Substitutions in an antibody Fv against PilT

The target was the twitching motility protein PilT from Gammaproteobacteria.

Target sequence: MKRLLLDTHALLWWLIDDACLGANAKRQIADPSNAVYVSAASIWEISIKQALGKLTLPEDIFTIIEAEDFLPLPMDAFHCQQAGQLPPHHQDPFDRMLIAQAQAEGLTLISADAVFPQYGIRVADARR

Starting Fv, numbered sequentially along each chain: VH: EVQLVQSGAEVKKPGESLKISCKGSGYKSTMRIIGWVRQMPGKGLEWMGIILLYNSDTRYSPSFQGQVTISADKSISTAYLQWSSLKASDTAMYYCARSRSVLILDARFNYWGQGTLVTVSS VL: QSVLTQPPSVSGAPGQRVTISCTGSSSNIGAGAEVHWYQQLPGTAPKLLIYGDNNRPSGVPDRFSGSKSGTSASLAITGLQSEDEADYYCQSSDSSTLYLVFGGGTKLTVL

Backbone model:
Amino acid sequence: MKRLLLDTHALLWWLIDDACLGANAKRQIADPSNAVYVSAASIWEISIKQALGKLTLPEDIFTIIEAEDFLPLPMDAFHCQQAGQLPPHHQDPFDRMLIAQAQAEGLTLISADAVFPQYGIRVADARR
Amino acid sequence: EVQLVQSGAEVKKPGESLKISCKGSGYKSTMRIIGWVRQMPGKGLEWMGIILLYNSDTRYSPSFQGQVTISADKSISTAYLQWSSLKASDTAMYYCARSRSVLILDARFNYWGQGTLVTVSS
Amino acid sequence: QSVLTQPPSVSGAPGQRVTISCTGSSSNIGAGAEVHWYQQLPGTAPKLLIYGDNNRPSGVPDRFSGSKSGTSASLAITGLQSEDEADYYCQSSDSSTLYLVFGGGTKLTVL
Repeated sequence: MKRLLLDTHALLWWLIDDACLGANAKRQIADPSNAVYVSAASIWEISIKQALGKLTLPEDIFTIIEAEDFLPLPMDAFHCQQAGQLPPHHQDPFDRMLIAQAQAEGLTLISADAVFPQYGIRVADARR
Repeated sequence: EVQLVQSGAEVKKPGESLKISCKGSGYKSTMRIIGWVRQMPGKGLEWMGIILLYNSDTRYSPSFQGQVTISADKSISTAYLQWSSLKASDTAMYYCARSRSVLILDARFNYWGQGTLVTVSS
Repeated sequence: QSVLTQPPSVSGAPGQRVTISCTGSSSNIGAGAEVHWYQQLPGTAPKLLIYGDNNRPSGVPDRFSGSKSGTSASLAITGLQSEDEADYYCQSSDSSTLYLVFGGGTKLTVL
């Protein structure tokens, strides 16, 4: 049993069956023995990008996400404080939140971002 | 392994009703878009319509609007194609197919059922 | 008839390259709608061959490729083999109506 956290791109690639999402990542997300988390930070990022017109997604994307068997991962004050204190390898506040949550909750992050392993968290390459 | 298994061949008379089924298996709660495709004898593929399984919305091609009903029962991973009154011109092979993408504009059918032959004759 | 236009047939000798065209309009392929391709061997259900214009599903050989330009798309098959003899269909969507659209199909004969 793996405990996986999807980064925002991996979540979107999964929903639209994008070719960027690798076969190994797909198997891990689809495996019913794995716990797959989606952070409130990703929901927030999607909502902002959709409002700005930067994503072309169905207007009911959040209903679609809820219909998946993902486990919601709320943010708490500890996650927020740790995200702010991370070393400055990564500047995106949403990604920093995902890193902090992966550290605090002991999750393996599914991501294509080459910077994330520099934080000493487990990263599964989303492209493979 | 993802599979779509369709109900067996049907021989019917004009005016009779019919409901054929497409049962999916081998995937974790990822029923997305199920489409129905007709292939008349010796002819090409015609899309009939789709159902978006997360909200049960249906979209029909204009040629099939009002001619058939597409429905689903998510609790048993089954989609249906239904006629209230068959015509001889409904004689064809009917395929169900599944798209993994949630986007209608990107809908492509990764998985196909084996087909259900419907013969409508007097 | 079919919204997407394909030649009714094409042929080639083993080892050759063939192409199958798929011509749409400004409301589908010309509006940026993705093009997908299906192979249907005799007596079998269709199978997804190419998706998203040029991506191959697992198990499809790299001698199959797709391209798209303007209002048209093309399927190319290199190193033609006898088992490639089948019907080939393109599929897209209409961006204004959100209807799916299929080509009429192309019968490929291997000589």

Every structure and binding outcome here was predicted by modeling, and none was measured.

Trial 1 evaluated heavy-chain Asn110Asp, and the result was predicted to bind far more loosely than the starting design. In CDR-H3, Asn110 had hydrogen-bonded to target Asp17. The variant could not be placed reliably, plausibly because aspartate removed a hydrogen-bond donor and set one negative charge against another.

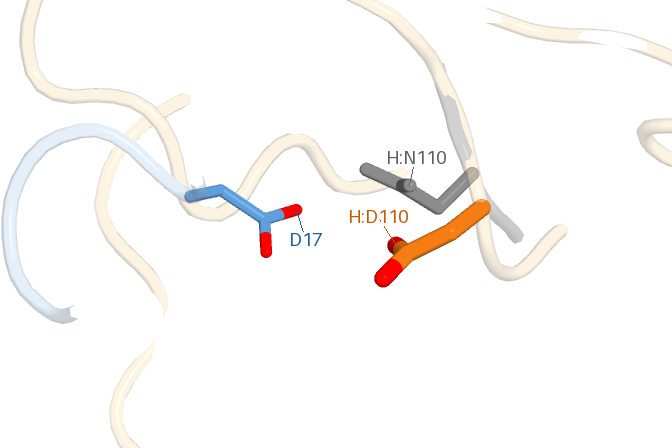
Heavy-chain Asn110Asp, with the old side chain in gray, the new one in orange and target Asp17 in blue. Each close-up shows one of several predicted models, with close polar atoms joined by dashes; the text follows the consensus of the predictions, so the two can differ.

In trial 2, the predicted outcome of heavy-chain Ser29Tyr with light-chain Asn55Ile was a large loss of binding. Ser29 in CDR-H1 had grazed target Ala67 and Asp69, while Asn55 in CDR-L2 had rested against target Ala19. No dependable complex emerged. Tyrosine may have been too bulky, but the two effects could not be separated.

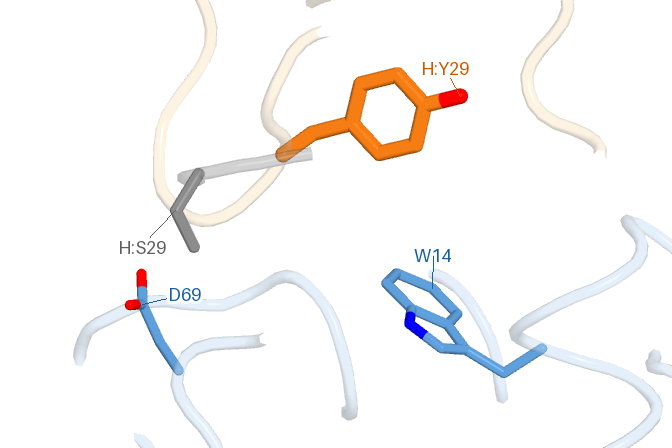
Heavy-chain Ser29Tyr with target Trp14 and Asp69.

Trial 3 combined heavy-chain Leu103Ile and Asn110Tyr, and computed affinity went sharply down. Leu103 in CDR-H3 had lain against target Ile16 and Pro58. The variant's binding mode was uncertain, so either isoleucine's different branching or the loss of the small amide beside target Asp17 could have been responsible.

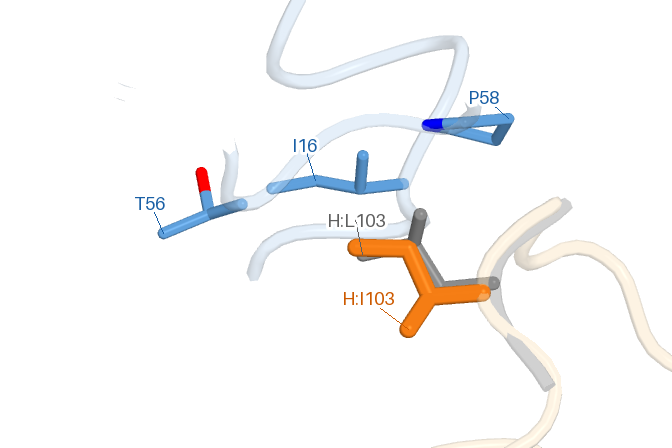
Heavy-chain Leu103Ile with target Ile16, Thr56 and Pro58.

The heavy-chain Arg100Tyr variant of trial 4 was expected to bind much more weakly than the starting design. This CDR-H3 arginine had packed against target Trp14 and Asp17 and formed a salt bridge with the latter. Neutral tyrosine could not supply that charge pairing, which may explain why no convincing bound structure was found.

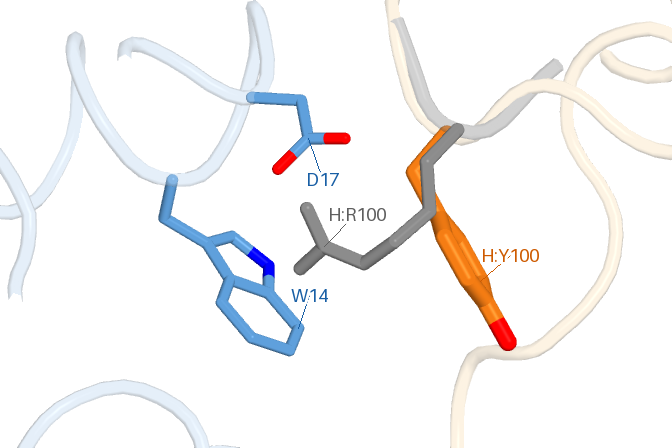
Heavy-chain Arg100Tyr with target Trp14 and Asp17.

In trial 5, modeling suggested that, upon heavy-chain Ser29Gly, the binder gained affinity. Where serine had only brushed target Ala67 and Asp69, the glycine backbone hydrogen-bonded to Asp69. Heavy-chain Lys28 also picked up contact with target Trp14, although heavy-chain Arg32 lost its hydrogen bond to the backbone of target Leu15. Glycine's conformational freedom probably let CDR-H1 settle closer. This variant became the working design.

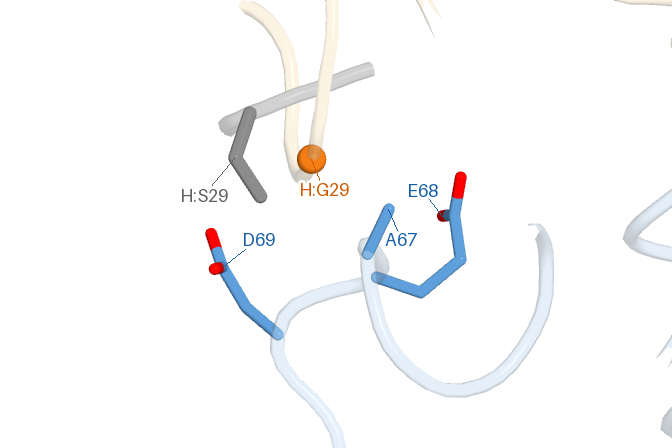
Heavy-chain Ser29Gly with target Ala67, Glu68 and Asp69.

Trial 6 evaluated heavy-chain Lys28Arg and Thr30Ser, giving a binder predicted to be tighter than the working design. Lys28 had touched target Trp14, Asp69 and Phe70 and hydrogen-bonded to the Asp69 backbone. Arginine kept that bond, traded the Trp14 contact for target Val36, and added hydrogen bonds to the backbones of target Ile29, Asp31 and Asn34. Its guanidinium group, able to donate in several directions, seemed well suited to these carbonyls. Thr30 had leaned on target Ala67, whereas serine bonded to it backbone to backbone. Neither substitution was tested alone, and both were carried forward.

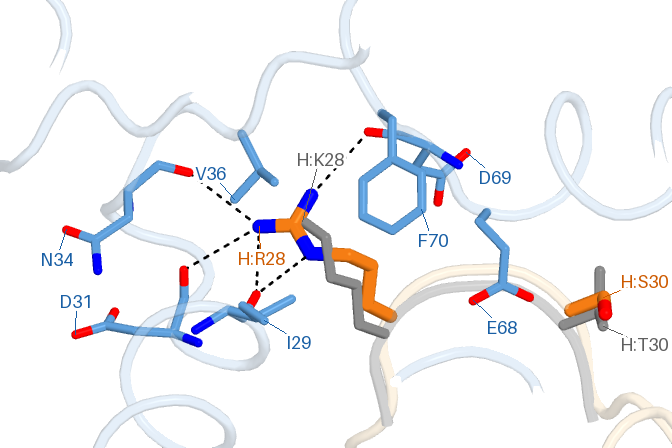
Heavy-chain Lys28Arg and Thr30Ser with target residues including Ile29, Asp31, Asn34 and Asp69.

The modeled outcome of heavy-chain Arg32Asn and Tyr54Arg in trial 7 was a large loss of binding. Arg32 in CDR-H1 had formed a salt bridge with target Glu68, while asparagine made no lasting contact. Tyr54 in CDR-H2 had covered target Asp60 and Ile64, but arginine lay against target Ala67 instead. CDR-H3 also lost contacts with target Ile16, Pro58 and Ile64, though it gained some with Trp14. Losing the charge pair and the aromatic packing could both have contributed.

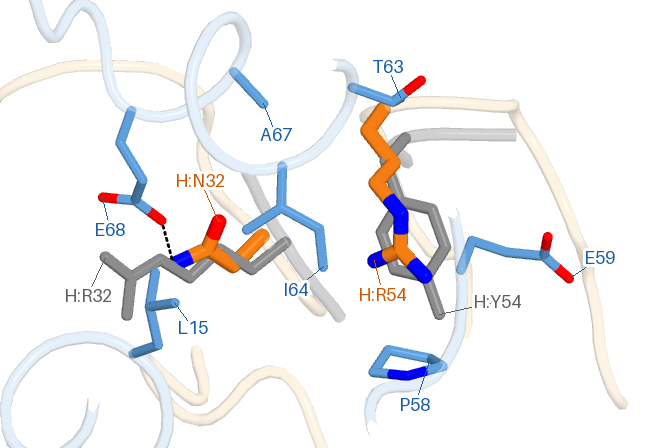
Heavy-chain Tyr54Arg and Arg32Asn with target residues including Ile64, Ala67 and Glu68.

Trial 8 introduced heavy-chain Arg32Thr alone, and predicted affinity went down. The salt bridge to target Glu68 disappeared, as did the contact of heavy-chain Leu103 with target Pro58. Heavy-chain Met31 gained packing against target Ile64 and Glu68, but this apparently could not replace a long, positively charged side chain.

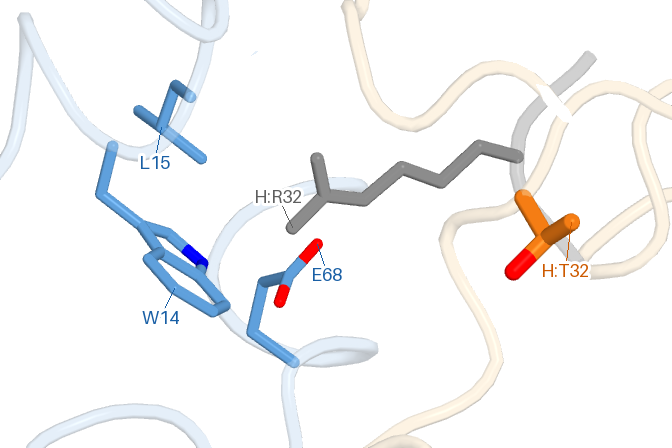
Heavy-chain Arg32Thr with target Trp14, Leu15 and Glu68.

The trial 9 variant, heavy-chain Asn110Gln with light-chain Asn55Glu, was expected to bind more weakly than the working design. Glutamine kept the hydrogen bond to target Asp17 and glutamate kept the contact with target Ala19, so the contacts did not explain the loss. A longer amide, or added negative charge near target Asp17 and Asp18, might have carried a cost.

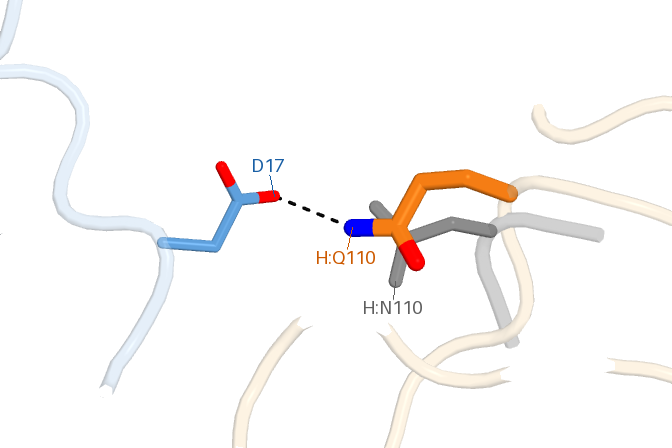
Heavy-chain Asn110Gln with target Asp17.

In trial 10, modeling suggested that, with heavy-chain Ser30Gly and Arg32Lys, the binder lost affinity. Glycine gave up the backbone hydrogen bond to target Ala67, while lysine preserved the salt bridge to target Glu68. Consecutive glycines may have left CDR-H1 too flexible, or lysine may have been an imperfect stand-in for arginine.

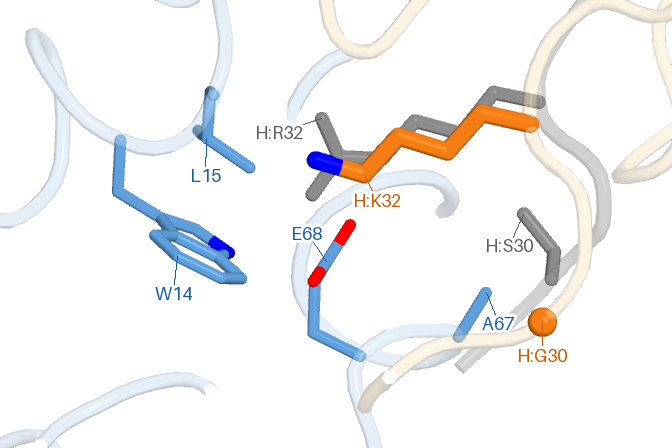
Heavy-chain Arg32Lys and Ser30Gly with target Trp14, Leu15, Ala67 and Glu68.

Trial 11 evaluated heavy-chain Leu53Ala and Asp106Leu, and the resulting binder was predicted to be far tighter than the working design. In CDR-H3, Asp106 had scarcely reached target Ile16, whereas leucine packed against it. A nonpolar side chain probably suited that hydrophobic residue better, and it also removed a negative charge facing an acidic surface. Position 53 in CDR-H2 made no persistent contact before or after, though an indirect effect remained possible.

Elsewhere, heavy-chain Ser30 gained a hydrogen bond to target Glu68, and heavy-chain Tyr54 reached target Glu59. Heavy-chain Arg28 exchanged target Val36 and Phe70 for Ala30 and lost its bond to the Asp69 backbone. Both substitutions entered the working design.

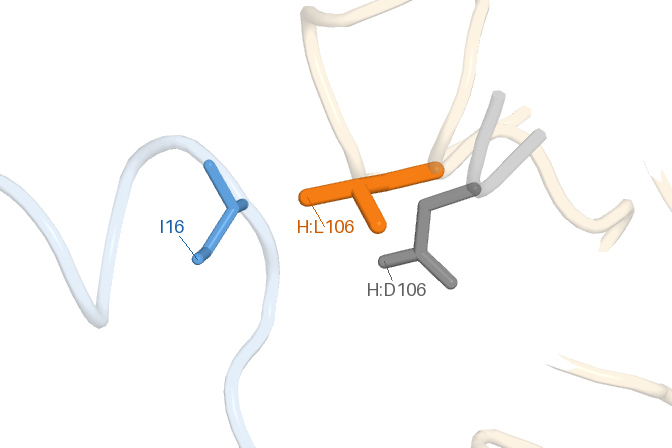
Heavy-chain Asp106Leu with target Ile16.

In trial 12, the computed outcome of heavy-chain Arg28Val and Leu103His was a large loss of binding. Valine still touched target Ala30 but lacked arginine's hydrogen bonds to the target backbone and its salt bridge to Asp69. Leu103 had packed against target Ile16, Leu57 and Glu59, while the more polar histidine met only Pro58. The binder shifted, and heavy-chain Tyr54 and Ile104 lost hydrogen bonds to target Asp60 and Glu59, respectively. Either substitution could have unseated it.

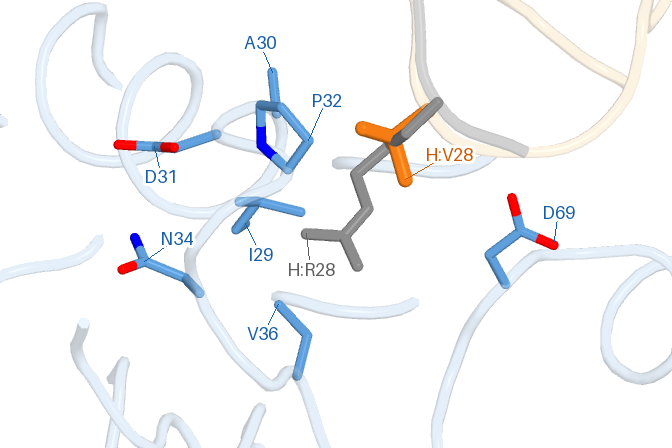
Heavy-chain Arg28Val with target residues including Ile29, Ala30, Asp31, Asn34 and Asp69.

Trial 13 introduced heavy-chain Val102Tyr in CDR-H3, and modeled affinity went down. Tyrosine retained valine's backbone hydrogen bond with target Leu15 and its packing against Leu15 and Ile64, and it added a hydrogen bond to target Glu68. However, heavy-chain Ser30 lost its own bond to Glu68, and heavy-chain Tyr54 lost contacts with target Glu59 and Asp60. The larger ring seemed to gain contacts at its neighbors' expense.

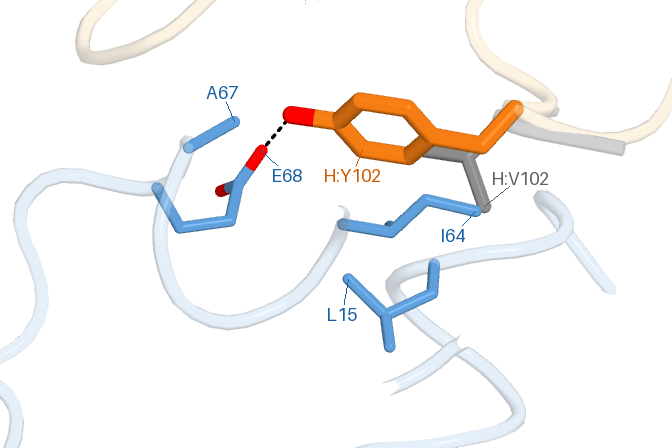
Heavy-chain Val102Tyr with target Leu15, Ile64, Ala67 and Glu68.

The heavy-chain Arg32Lys and Ser101Trp variant of trial 14 was expected to bind far more weakly than the working design. Arg32 had paired with target Glu68 and hydrogen-bonded to the backbone of target Trp14, while Ser101 in CDR-H3 had sat against target Ile16. No reliable arrangement was found for the variant. Crowding by tryptophan was plausible, though lysine may have contributed.

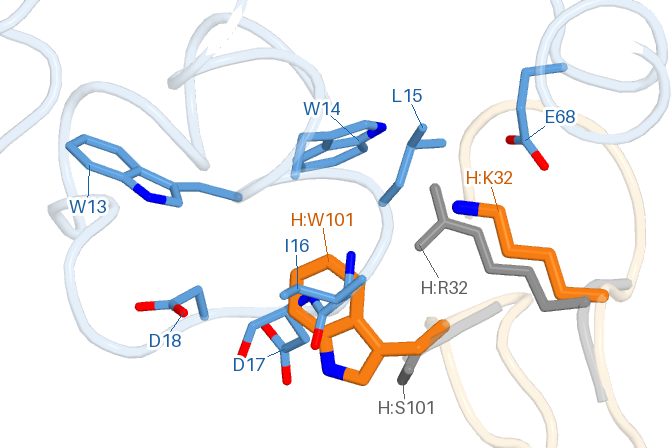
Heavy-chain Ser101Trp and Arg32Lys, laid onto the earlier design's pose, with target residues including Trp14, Ile16 and Glu68.

In trial 15, modeling suggested that, upon heavy-chain Leu52Thr and Asn110Val, the binder lost a great deal of affinity. Leu52 in CDR-H2 had only skimmed target Glu59, and threonine made no stable contact. Valine could not reproduce asparagine's hydrogen bond and hardly reached target Asp17. That missing bond was a likely cause, although heavy-chain Tyr54 also lost contacts with target Glu59 and Asp60.

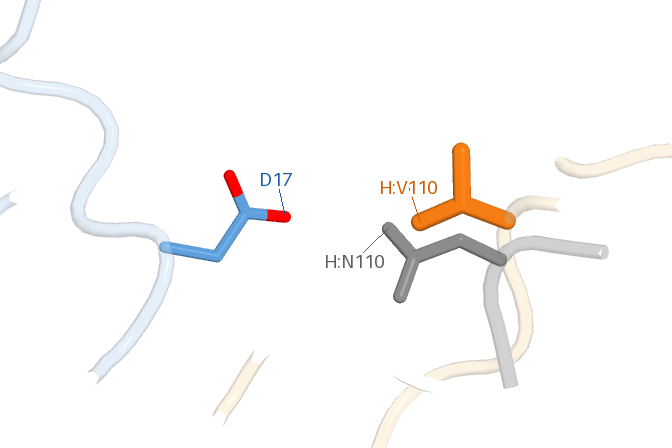
Heavy-chain Asn110Val with target Asp17.

The highest-ranked design was that of trial 11, carrying heavy-chain Lys28Arg, Ser29Gly, Thr30Ser, Leu53Ala and Asp106Leu. Its interface was modeled with confidence, and it was predicted to bind far better than the start.

Final Fv: VH: EVQLVQSGAEVKKPGESLKISCKGSGYRGSMRIIGWVRQMPGKGLEWMGIILAYNSDTRYSPSFQGQVTISADKSISTAYLQWSSLKASDTAMYYCARSRSVLILLARFNYWGQGTLVTVSS VL: QSVLTQPPSVSGAPGQRVTISCTGSSSNIGAGAEVHWYQQLPGTAPKLLIYGDNNRPSGVPDRFSGSKSGTSASLAITGLQSEDEADYYCQSSDSSTLYLVFGGGTKLTVL

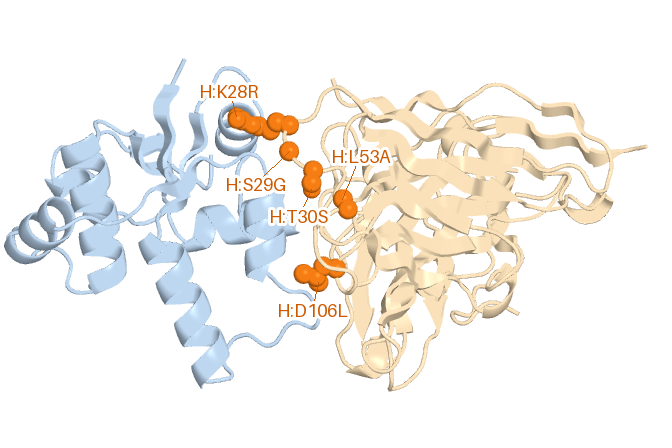
The final complex, with the target pale blue, the binder pale orange and side chains that differ from the start as orange spheres.

Overall, the predictions favored positive charges and hydrogen-bond donors facing PilT's acidic loops. Heavy-chain Arg100, Arg108 and Asn110 converged on target Asp17, heavy-chain Arg32 paired with target Glu68, and heavy-chain Arg28 engaged target Asp69 and nearby backbone carbonyls. They also favored medium-sized aliphatic side chains at heavy-chain 102, 103 and 106 against target Leu15, Ile16, Leu57 and Ile64, with heavy-chain Tyr54 alongside. Small residues suited heavy-chain 29, 30 and 101, with glycine at the first and serine at the others.

Single substitutions argued against an acid at heavy-chain 110, loss of arginine at 32 or 100, and a large ring at 102. Paired substitutions suggested, less firmly, avoiding bulk at heavy-chain 29 or 101, glycine at 30, a short nonpolar residue at 28, and other replacements for Asn110.